Fitting an antibody Fv to an ArsR family regulator

How does an antibody grip a surface that is partly oily and partly polar, without burying polar groups that then lack a partner? That was the problem posed by this site on an ArsR family transcriptional regulator from Thermoproteaceae. A loop containing prolines, serines and a phenylalanine ran into helices where tyrosines and leucines lay beside histidine, asparagine and arginine.

The target sequence, possibly one domain of the protein, was: MSKPSFPLHYVIYQYLKMKKESSIKDLMQALKAFGYENVDEGEVLRVLMRLELNGLVAVSTDRKYKYYIKLRQ

The starting Fv was: VH: EVQLVQSGAEVKKPGSSVKVSCKASGGSISRFALSWVRQAPGQGLEWMGVIIPILGLKNYAQKFQGRVTITADESTSTAYMELSSLRSEDTAVYYCARHESDGDALASWGQGTLVTVSS VL: NFMLTQPHSVSESPGKTVTISCTRSSGNIGANGVQWYQQRPGSAPTTVIYENKNRPSGVPDRFSGSIDSSSNSASLTISGLKTEDEADYYCQSGDIKSISNVFGGGTKLTVL

Predicted starting complex, target first:
Amino acid sequence: MSKPSFPLHYVIYQYLKMKKESSIKDLMQALKAFGYENVDEGEVLRVLMRLELNGLVAVSTDRKYKYYIKLRQ
Amino acid sequence: EVQLVQSGAEVKKPGSSVKVSCKASGGSISRFALSWVRQAPGQGLEWMGVIIPILGLKNYAQKFQGRVTITADESTSTAYMELSSLRSEDTAVYYCARHESDGDALASWGQGTLVTVSS
Amino acid sequence: NFMLTQPHSVSESPGKTVTISCTRSSGNIGANGVQWYQQRPGSAPTTVIYENKNRPSGVPDRFSGSIDSSSNSASLTISGLKTEDEADYYCQSGDIKSISNVFGGGTKLTVL
């Protein structure tokens, strides 16, 4: 609970609903544009795992980008 | 840390509207999600809706759809909840509460605003 | 969309252990995070457990949260009960997709 208040789970899910898929690099750049300064990859991954547990996204390993995310239908 | 201070108690007649304010200090209202929760006397907590200013999004519980409006004013760091067509069963304490960043936990609660609807 | 069901009341003696259940009607319990709030009369609720099992700073370790996927329920367990634990307890969870939240009906804990 290191970055209280910023609604990371809502922001990430809304971003993926719009883009359908993203590399983790592109996602972290987008979070900076929303004003999430000093983006922490660990926090982002934790949220992505939660979205995957909810059946909302699929997270895969991509050697080019490390993690790749697709919105699930 | 972020503190939420709400407007004072109100007495309203049935059929009127009430607008409760929730001012954030120690952080900007535009940077977090904020829910409104009410509690009628002797009753449980009831979620009314949420606003997520950075996304320009809001959502209301079905029970309140059409009667509730939640807004935020970034310049004053203040959120508002307006409930229209008041009935006696709307008598309750109304709370605003700030969401945590990685979930739906309500981390900070306002002190509550008693709204009494009496004929 | 979904409901969270809690027992109306529970009671237990000081020093003993009590468990309060919270059953989710649809969707997987715990996947959206379950919170537990303590509320004393005249006060706003305070968090005792968030995200299924985590304790905020200042909450004693005798408060614990757990998930049982087979019954689709969460539990708040309070060991070493003290008289100050007497309060109303609410579970709460949400749905990220619909941006919605639900509270359980609440449980009155009496410490006899």

All structures and binding outcomes here were estimated by computation, and none was measured. Numbering runs sequentially along each chain, not by an antibody scheme. Antibody residues are labelled VH or VL, and unlabelled residues belong to the target. A script chose the swaps and made each mutant from the best design so far, which we will call the reference.

1. Carrying VH Phe32Val and VL Gly33Val, the antibody was predicted to bind far more weakly than the reference. In CDR-H1, VH Phe32 had rested against Ser5, while VL Gly33 in CDR-L1 had no lasting contact. The mutant could not be placed reliably on the target. Losing the ring or crowding the glycine position might have been responsible, and neither swap was kept.

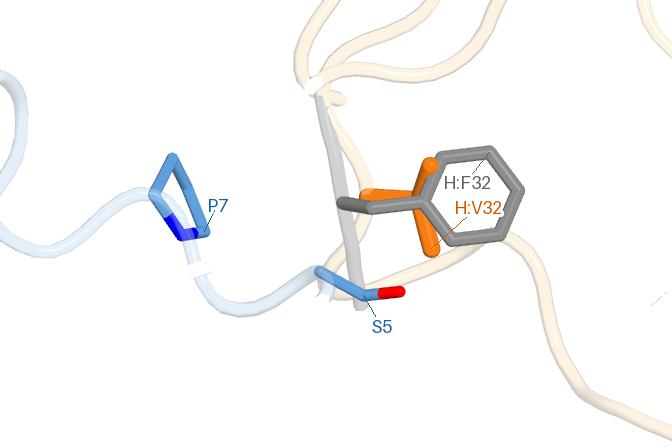
VH Phe32Val is laid onto the earlier pose near Ser5 and Pro7, with the old side chain gray, the new one orange and target residues blue. Throughout, dashed lines are the polar contacts of just the one model drawn; the text counts only contacts that most of the models share.

2. For VH Gly103Ser with VL Ile99Gly, the computed effect on binding was strongly unfavorable. The backbone of VH Gly103 in CDR-H3 had hydrogen-bonded to His9, and VL Ile99 in CDR-L3 had leaned on Tyr10. No dependable pose emerged. Removing the isoleucine may have uncovered the tyrosine ring, but the two effects could not be separated. The reference stood.

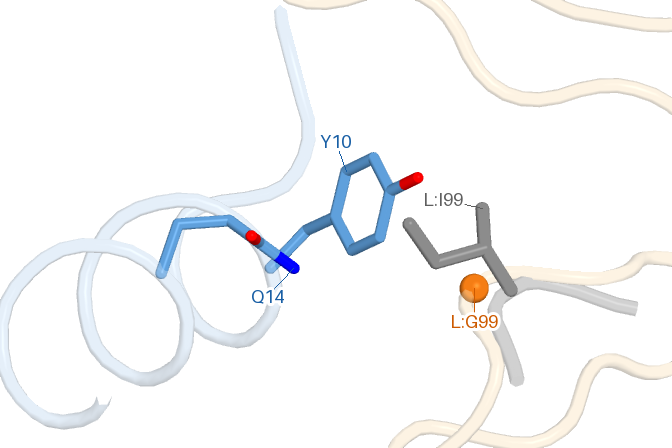
VL Ile99Gly is shown with the target's Tyr10 and Gln14.

3. Next came VL Ile96Tyr, and predicted binding worsened greatly. This CDR-L3 isoleucine had nestled among His9, Tyr13, Arg50, Leu51 and Leu56. With tyrosine there, the complex had no convincing arrangement, perhaps because a long, rigid ring fitted poorly where a compact aliphatic group had sat. The swap was dropped.

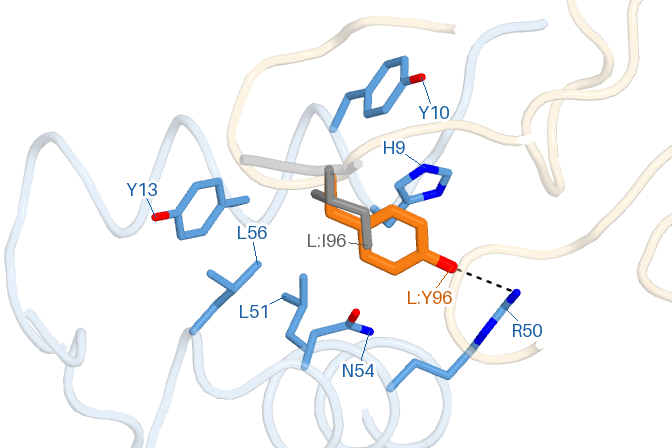
VL Ile96Tyr is shown among target residues including His9, Tyr13, Arg50, Leu51 and Leu56.

4. Set against the reference, VH His99Leu gave stronger predicted binding. Both residues at this CDR-H3 position only grazed Ser5 and Tyr10, so direct contact did not explain the gain. Elsewhere, VH Asp104 and VL Ile96 closed onto Tyr10, VL Asn32 moved its hydrogen bond from Asn54 to Arg50, and VL Lys97 left Tyr13. The nonpolar leucine may have helped seat the loops. This mutant became the reference.

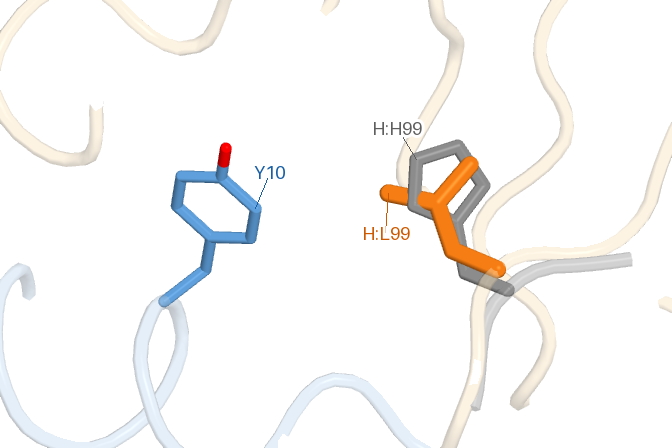
VH His99Leu is shown beside the target's Tyr10.

5. After VH Leu55Asp and VH Asp104Ser, the modelled interface was plausibly far less stable. VH Leu55 in CDR-H2 had lain against Tyr10, Val11 and Gln14, and VH Asp104 in CDR-H3 had hydrogen-bonded to His9 and Tyr10. The new pose was uncertain. Either a charge on a largely nonpolar patch or the loss of the carboxylate could have hurt, and both swaps were discarded.

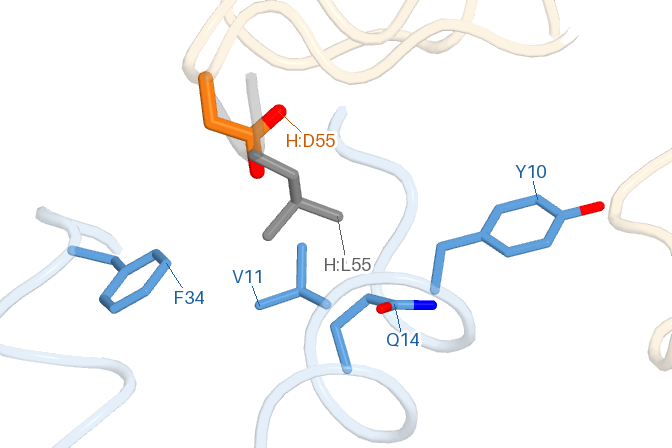
VH Leu55Asp is laid onto the earlier pose with Tyr10, Val11, Gln14 and Phe34.

6. The predicted change in binding for VL Ile99Arg was a large decrease. Isoleucine had given Tyr10 a hydrocarbon neighbor in CDR-L3, whereas the arginine mutant found no reliable placement. As a lone swap, it suggested that a long, charged side chain was ill suited to this spot. The isoleucine stayed.

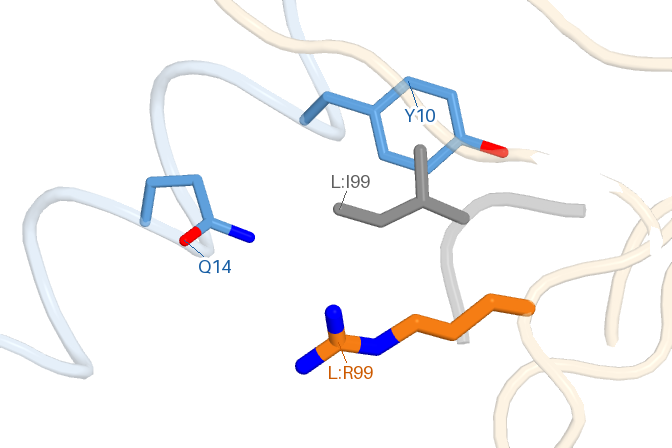
VL Ile99Arg is laid onto the earlier pose near Tyr10 and Gln14.

7. With VH Ile54Met and VH Glu100Ala, the antibody formed a stronger predicted interaction than the reference. In CDR-H2, VH Ile54 had met Phe34, and the longer, flexible methionine also reached Pro4 and Phe6. VH position 100 in CDR-H3 remained at the fringe of contact. VH Arg31 gained a backbone-to-backbone hydrogen bond with Ser5, although VH Ile52 left Tyr10 and VH Leu55 left Val11. A closer fit to the target's N-terminal loop probably helped, but neither swap could be credited alone. Both were carried forward.

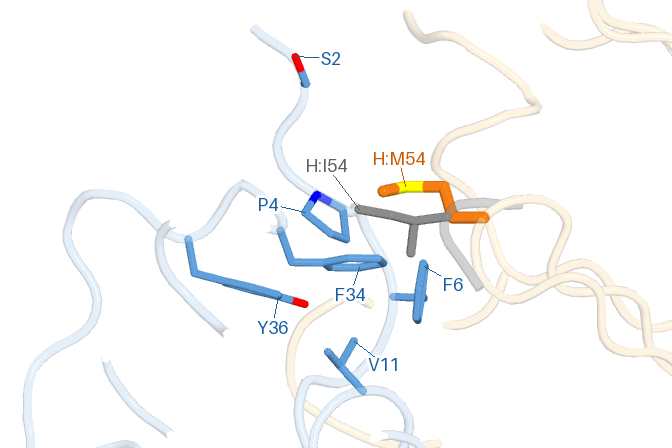
VH Ile54Met is shown with target residues including Pro4, Phe6 and Phe34.

8. The effect of VH Leu99His with VH Gly103Ser was predicted to be highly unfavorable. In CDR-H3, VH Leu99 had by now settled against Pro7, while histidine merely brushed Ser5. VH position 103 made only glancing contact either way. VH Asp104 gained a salt bridge to Arg50, but it and VL Ile96 lost their packing with Tyr10. This resembled mutant 4 in reverse, casting suspicion on the histidine. The reference was unchanged.

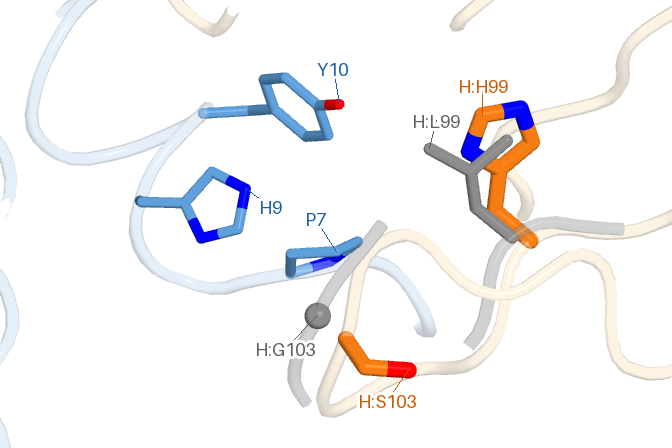
VH Leu99His and VH Gly103Ser are shown with Pro7, His9 and Tyr10.

9. Then came VH Leu57His, and computed binding worsened sharply. The CDR-H2 leucine had touched Gln14, whereas histidine lay against Tyr10 and hydrogen-bonded to it. VH Asp104 lost its own bond to that tyrosine, VH Met54 left Pro4, and VH Leu55 left Phe34. Despite new bonds elsewhere, the histidine may have displaced a better partner for Tyr10. It was not kept.

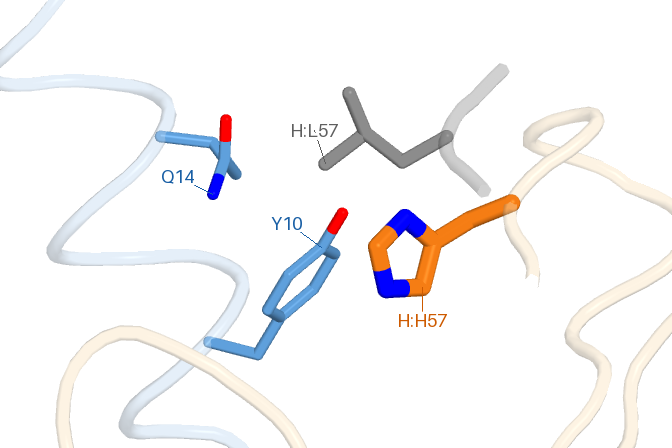
VH Leu57His is shown beside the target's Tyr10 and Gln14.

10. Compared with the reference, VH Asp104Gly was predicted to bind more weakly. The CDR-H3 aspartate had hydrogen-bonded to His9 and Tyr10, and glycine held no consistent contact. VH Leu99 reached Tyr10 and VH Ser101 reached Phe6, but this packing apparently could not replace a carboxylate accepting bonds from the target's polar rings. The aspartate remained.

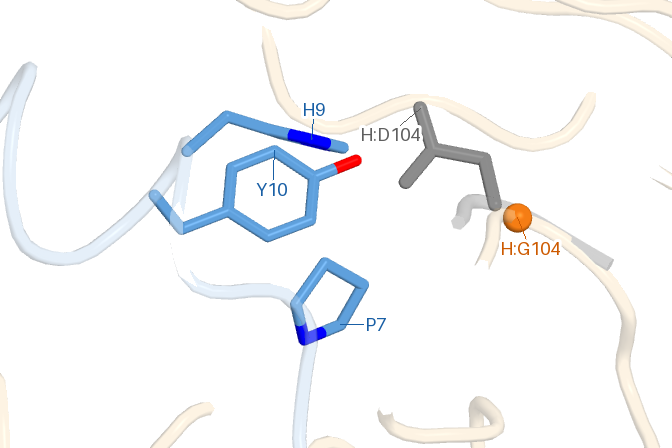
VH Asp104Gly is shown with Pro7, His9 and Tyr10.

11. Following VH Met54Leu and VL Ala31Glu, the computed interface looked much less stable. Leucine preserved the CDR-H2 contacts with Pro4, Phe6 and Phe34. In CDR-L1, however, VL Ala31 had sat against Leu53 with its backbone bonded to Asn54, and glutamate only skimmed that helix. The larger, charged residue was thus the likelier cause, though it was not tested alone. Neither swap survived.

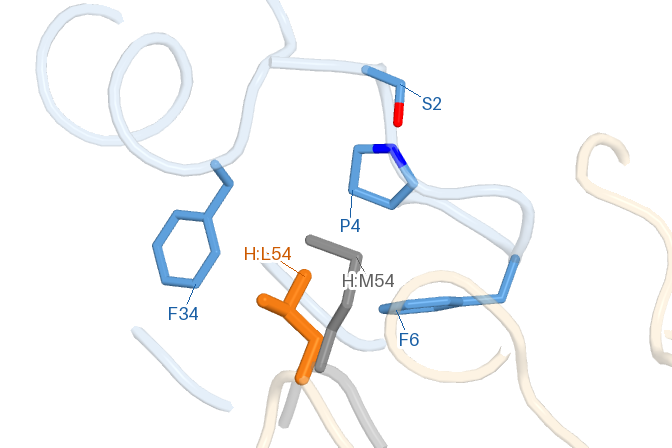
VH Met54Leu is shown with Ser2, Pro4, Phe6 and Phe34.

12. For VH Gly103Ser with VL Asn101Thr, the predicted change in binding was an increase. In CDR-H3, glycine had brushed Pro7 and His9, and serine brushed only Pro7. VL position 101 in CDR-L3 had no persistent target contact before or after. The contacts therefore did not explain the result or show which swap mattered. The pair entered the reference.

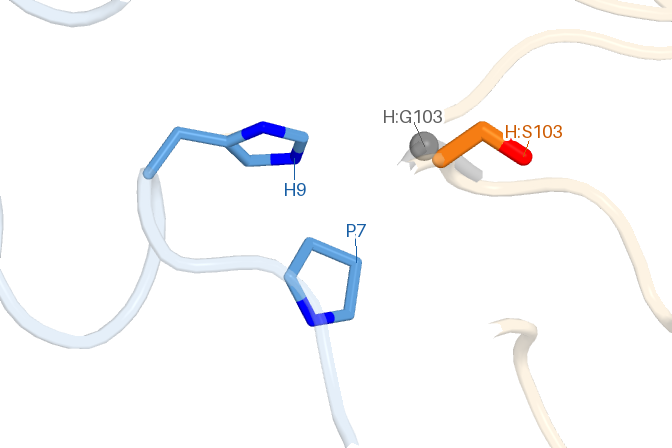
VH Gly103Ser is shown near the target's Pro7 and His9.

13. Bearing VH Asp104Phe, the antibody made a weaker predicted interaction than the reference. The new CDR-H3 ring lay against Pro7, His9 and Tyr10 but could not supply the aspartate's hydrogen bonds. VL Asn32 also lost its bonds to Arg50. Together with the glycine mutant, this suggested that the position needed polar pairing more than bulk, and the swap was set aside.

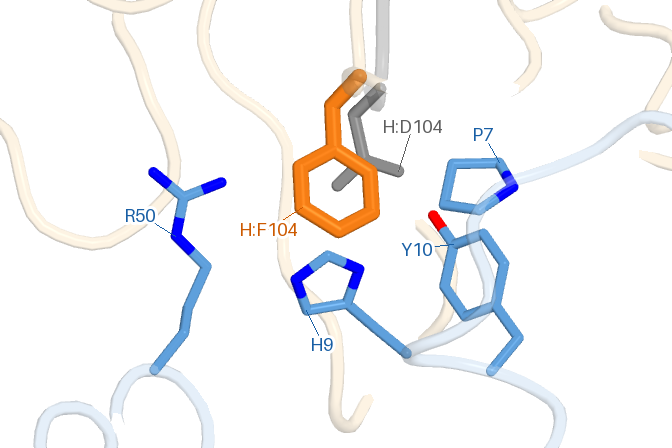
VH Asp104Phe is shown with Pro7, His9, Tyr10 and Arg50.

14. VH Phe32Met with VL Ile99Pro had an unfavorable effect on modelled binding. In CDR-H1, the ring's firm contact with Ser5 gave way to a light touch on Ser5 and Phe6, and neighboring VH Arg31 shifted its hydrogen bond from the Lys3 backbone to that of Ser2. Proline still met Tyr10, though it may have constrained CDR-L3. Either swap could have been costly, and both were dropped.

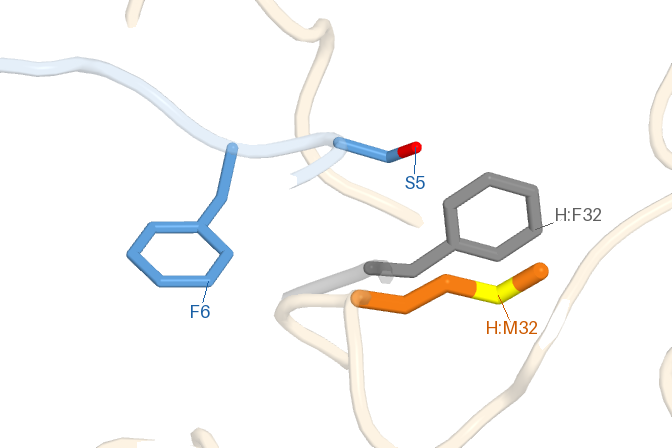
VH Phe32Met is shown beside the target's Ser5 and Phe6.

15. VL Ile96Tyr came up again, now in the updated reference, and predicted binding worsened. The CDR-L3 tyrosine kept contact with His9, Arg50 and Leu51 and added a hydrogen bond to Arg50, but gave up Tyr10, Tyr13 and Leu56. VL Asn32 also switched from Arg50 to Asn54. The new bond seemingly did not pay for the poorer fit, and isoleucine was retained.

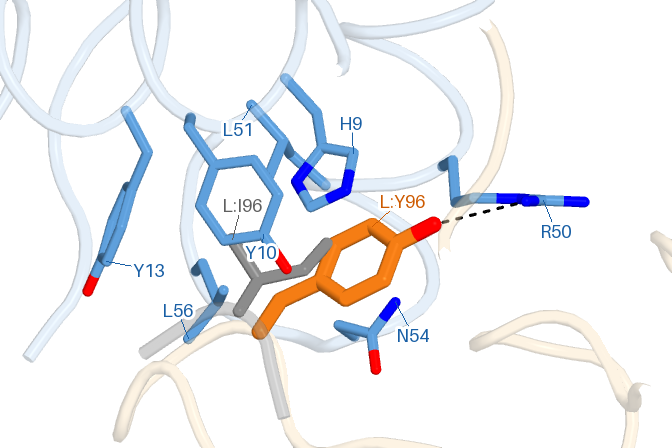
VL Ile96Tyr is shown with target residues including His9, Tyr10, Tyr13, Arg50 and Leu56.

16. Relative to the reference, VH Ser101Asn with VL Glu51Ala gave far weaker computed binding. The CDR-H3 asparagine kept the serine's contact with Ser5 and added Phe6, while alanine in CDR-L2 erased the salt bridge to Arg50. VL Asn32 also lost its backbone bond to that arginine. The missing charge pair was a natural explanation, although the asparagine could have contributed. The reference held.

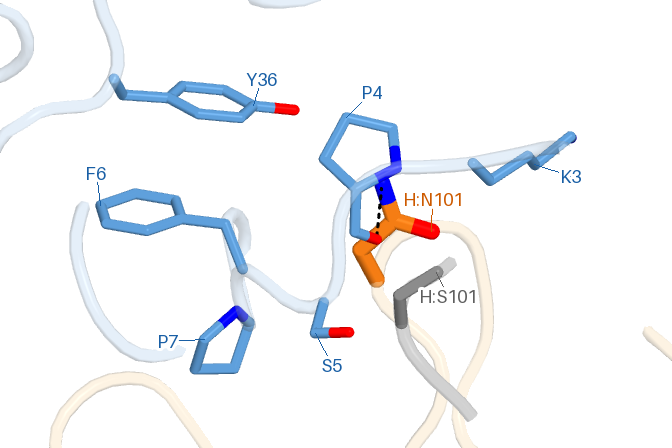
VH Ser101Asn is shown with target residues including Pro4, Ser5, Phe6 and Pro7.

17. After VH Met54Ile and VH Ala100Glu, the interface was expected to be less stable. Isoleucine in CDR-H2 kept Phe6 and Phe34 but missed Pro4, and glutamate in CDR-H3 stayed peripheral. The pose shifted, with VH Leu55 gaining Val11 and Gln14 as VH Arg31 lost its contact with Ser2 and its bonds to Lys3 and Ser5. This reversal supported the reading of mutant 7, again without separating the swaps, and was not adopted.

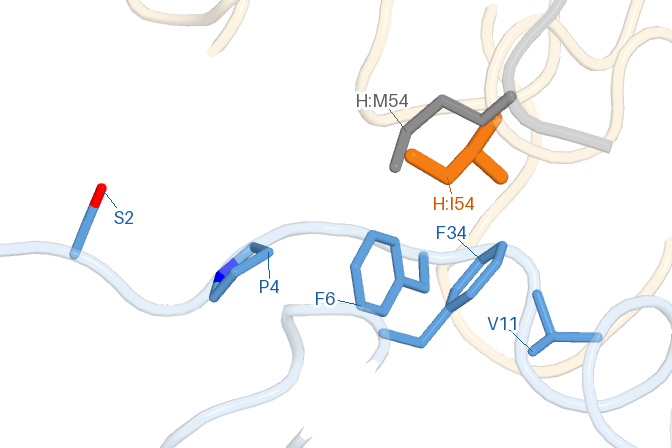
VH Met54Ile is shown with Ser2, Pro4, Phe6, Val11 and Phe34.

18. The computed change in binding for VL Ile96Val was a decrease. Shorter by one carbon, this CDR-L3 side chain still touched His9, Tyr10, Tyr13 and Leu51 but no longer reached Arg50 or Leu56. Valine appeared too small where tyrosine had appeared too large or wrongly shaped, and the isoleucine stayed.

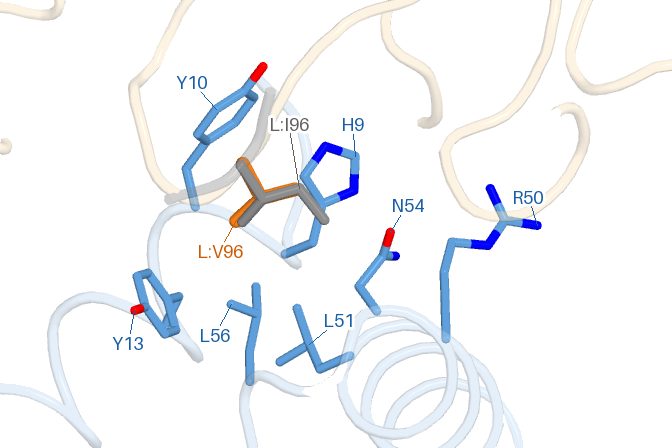
VL Ile96Val is shown among target residues including His9, Tyr13, Arg50, Leu51 and Leu56.

The best design overall was mutant 12, which carried VH Ile54Met, VH His99Leu, VH Glu100Ala, VH Gly103Ser and VL Asn101Thr. It was predicted to bind far better than the start, with a confidently modelled interface.

Its sequence was: VH: EVQLVQSGAEVKKPGSSVKVSCKASGGSISRFALSWVRQAPGQGLEWMGVIIPMLGLKNYAQKFQGRVTITADESTSTAYMELSSLRSEDTAVYYCARLASDSDALASWGQGTLVTVSS VL: NFMLTQPHSVSESPGKTVTISCTRSSGNIGANGVQWYQQRPGSAPTTVIYENKNRPSGVPDRFSGSIDSSSNSASLTISGLKTEDEADYYCQSGDIKSISTVFGGGTKLTVL

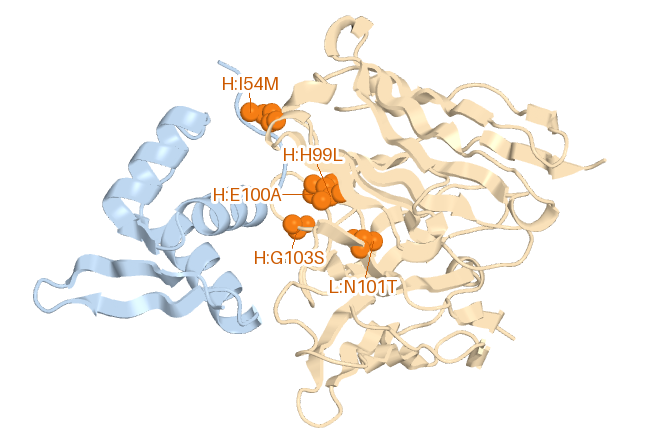
The whole final complex is shown with the target pale blue, the antibody pale orange and the side chains that differ from the start as orange spheres.

So what did this target want from a binder? Along its N-terminal loop and nearby Phe34, the predictions favored nonpolar cover from VH Met54, VH Leu55 and VH Leu99, with VH Arg31 bonding to the loop's backbone and VH Phe32 against Ser5. Among the retained swaps, only VH His99Leu was shown to help on its own; the others were favored as pairs.

Around His9 and Tyr10, the predictions favored a hydrogen-bonding carboxylate at VH 104, with aliphatic side chains at VH 57 and VL 99. VL 96 did best with isoleucine, which spanned from those rings to Leu51 and Leu56. Near Arg50 and Asn54, the preferred design kept an acid at VL 51, a polar amide at VL 32 and a small residue at VL 31, although none was tested singly.

The predictions argued against resizing VL Ile96, putting arginine at VL 99, removing the carboxylate at VH 104, or offering Tyr10 a rival partner from VH 57. Less directly, they disfavored acids at VH 55 and VL 31 and the loss of the VL Glu51 salt bridge. An extra hydrogen bond was a poor trade when it came at the cost of this packing and pairing.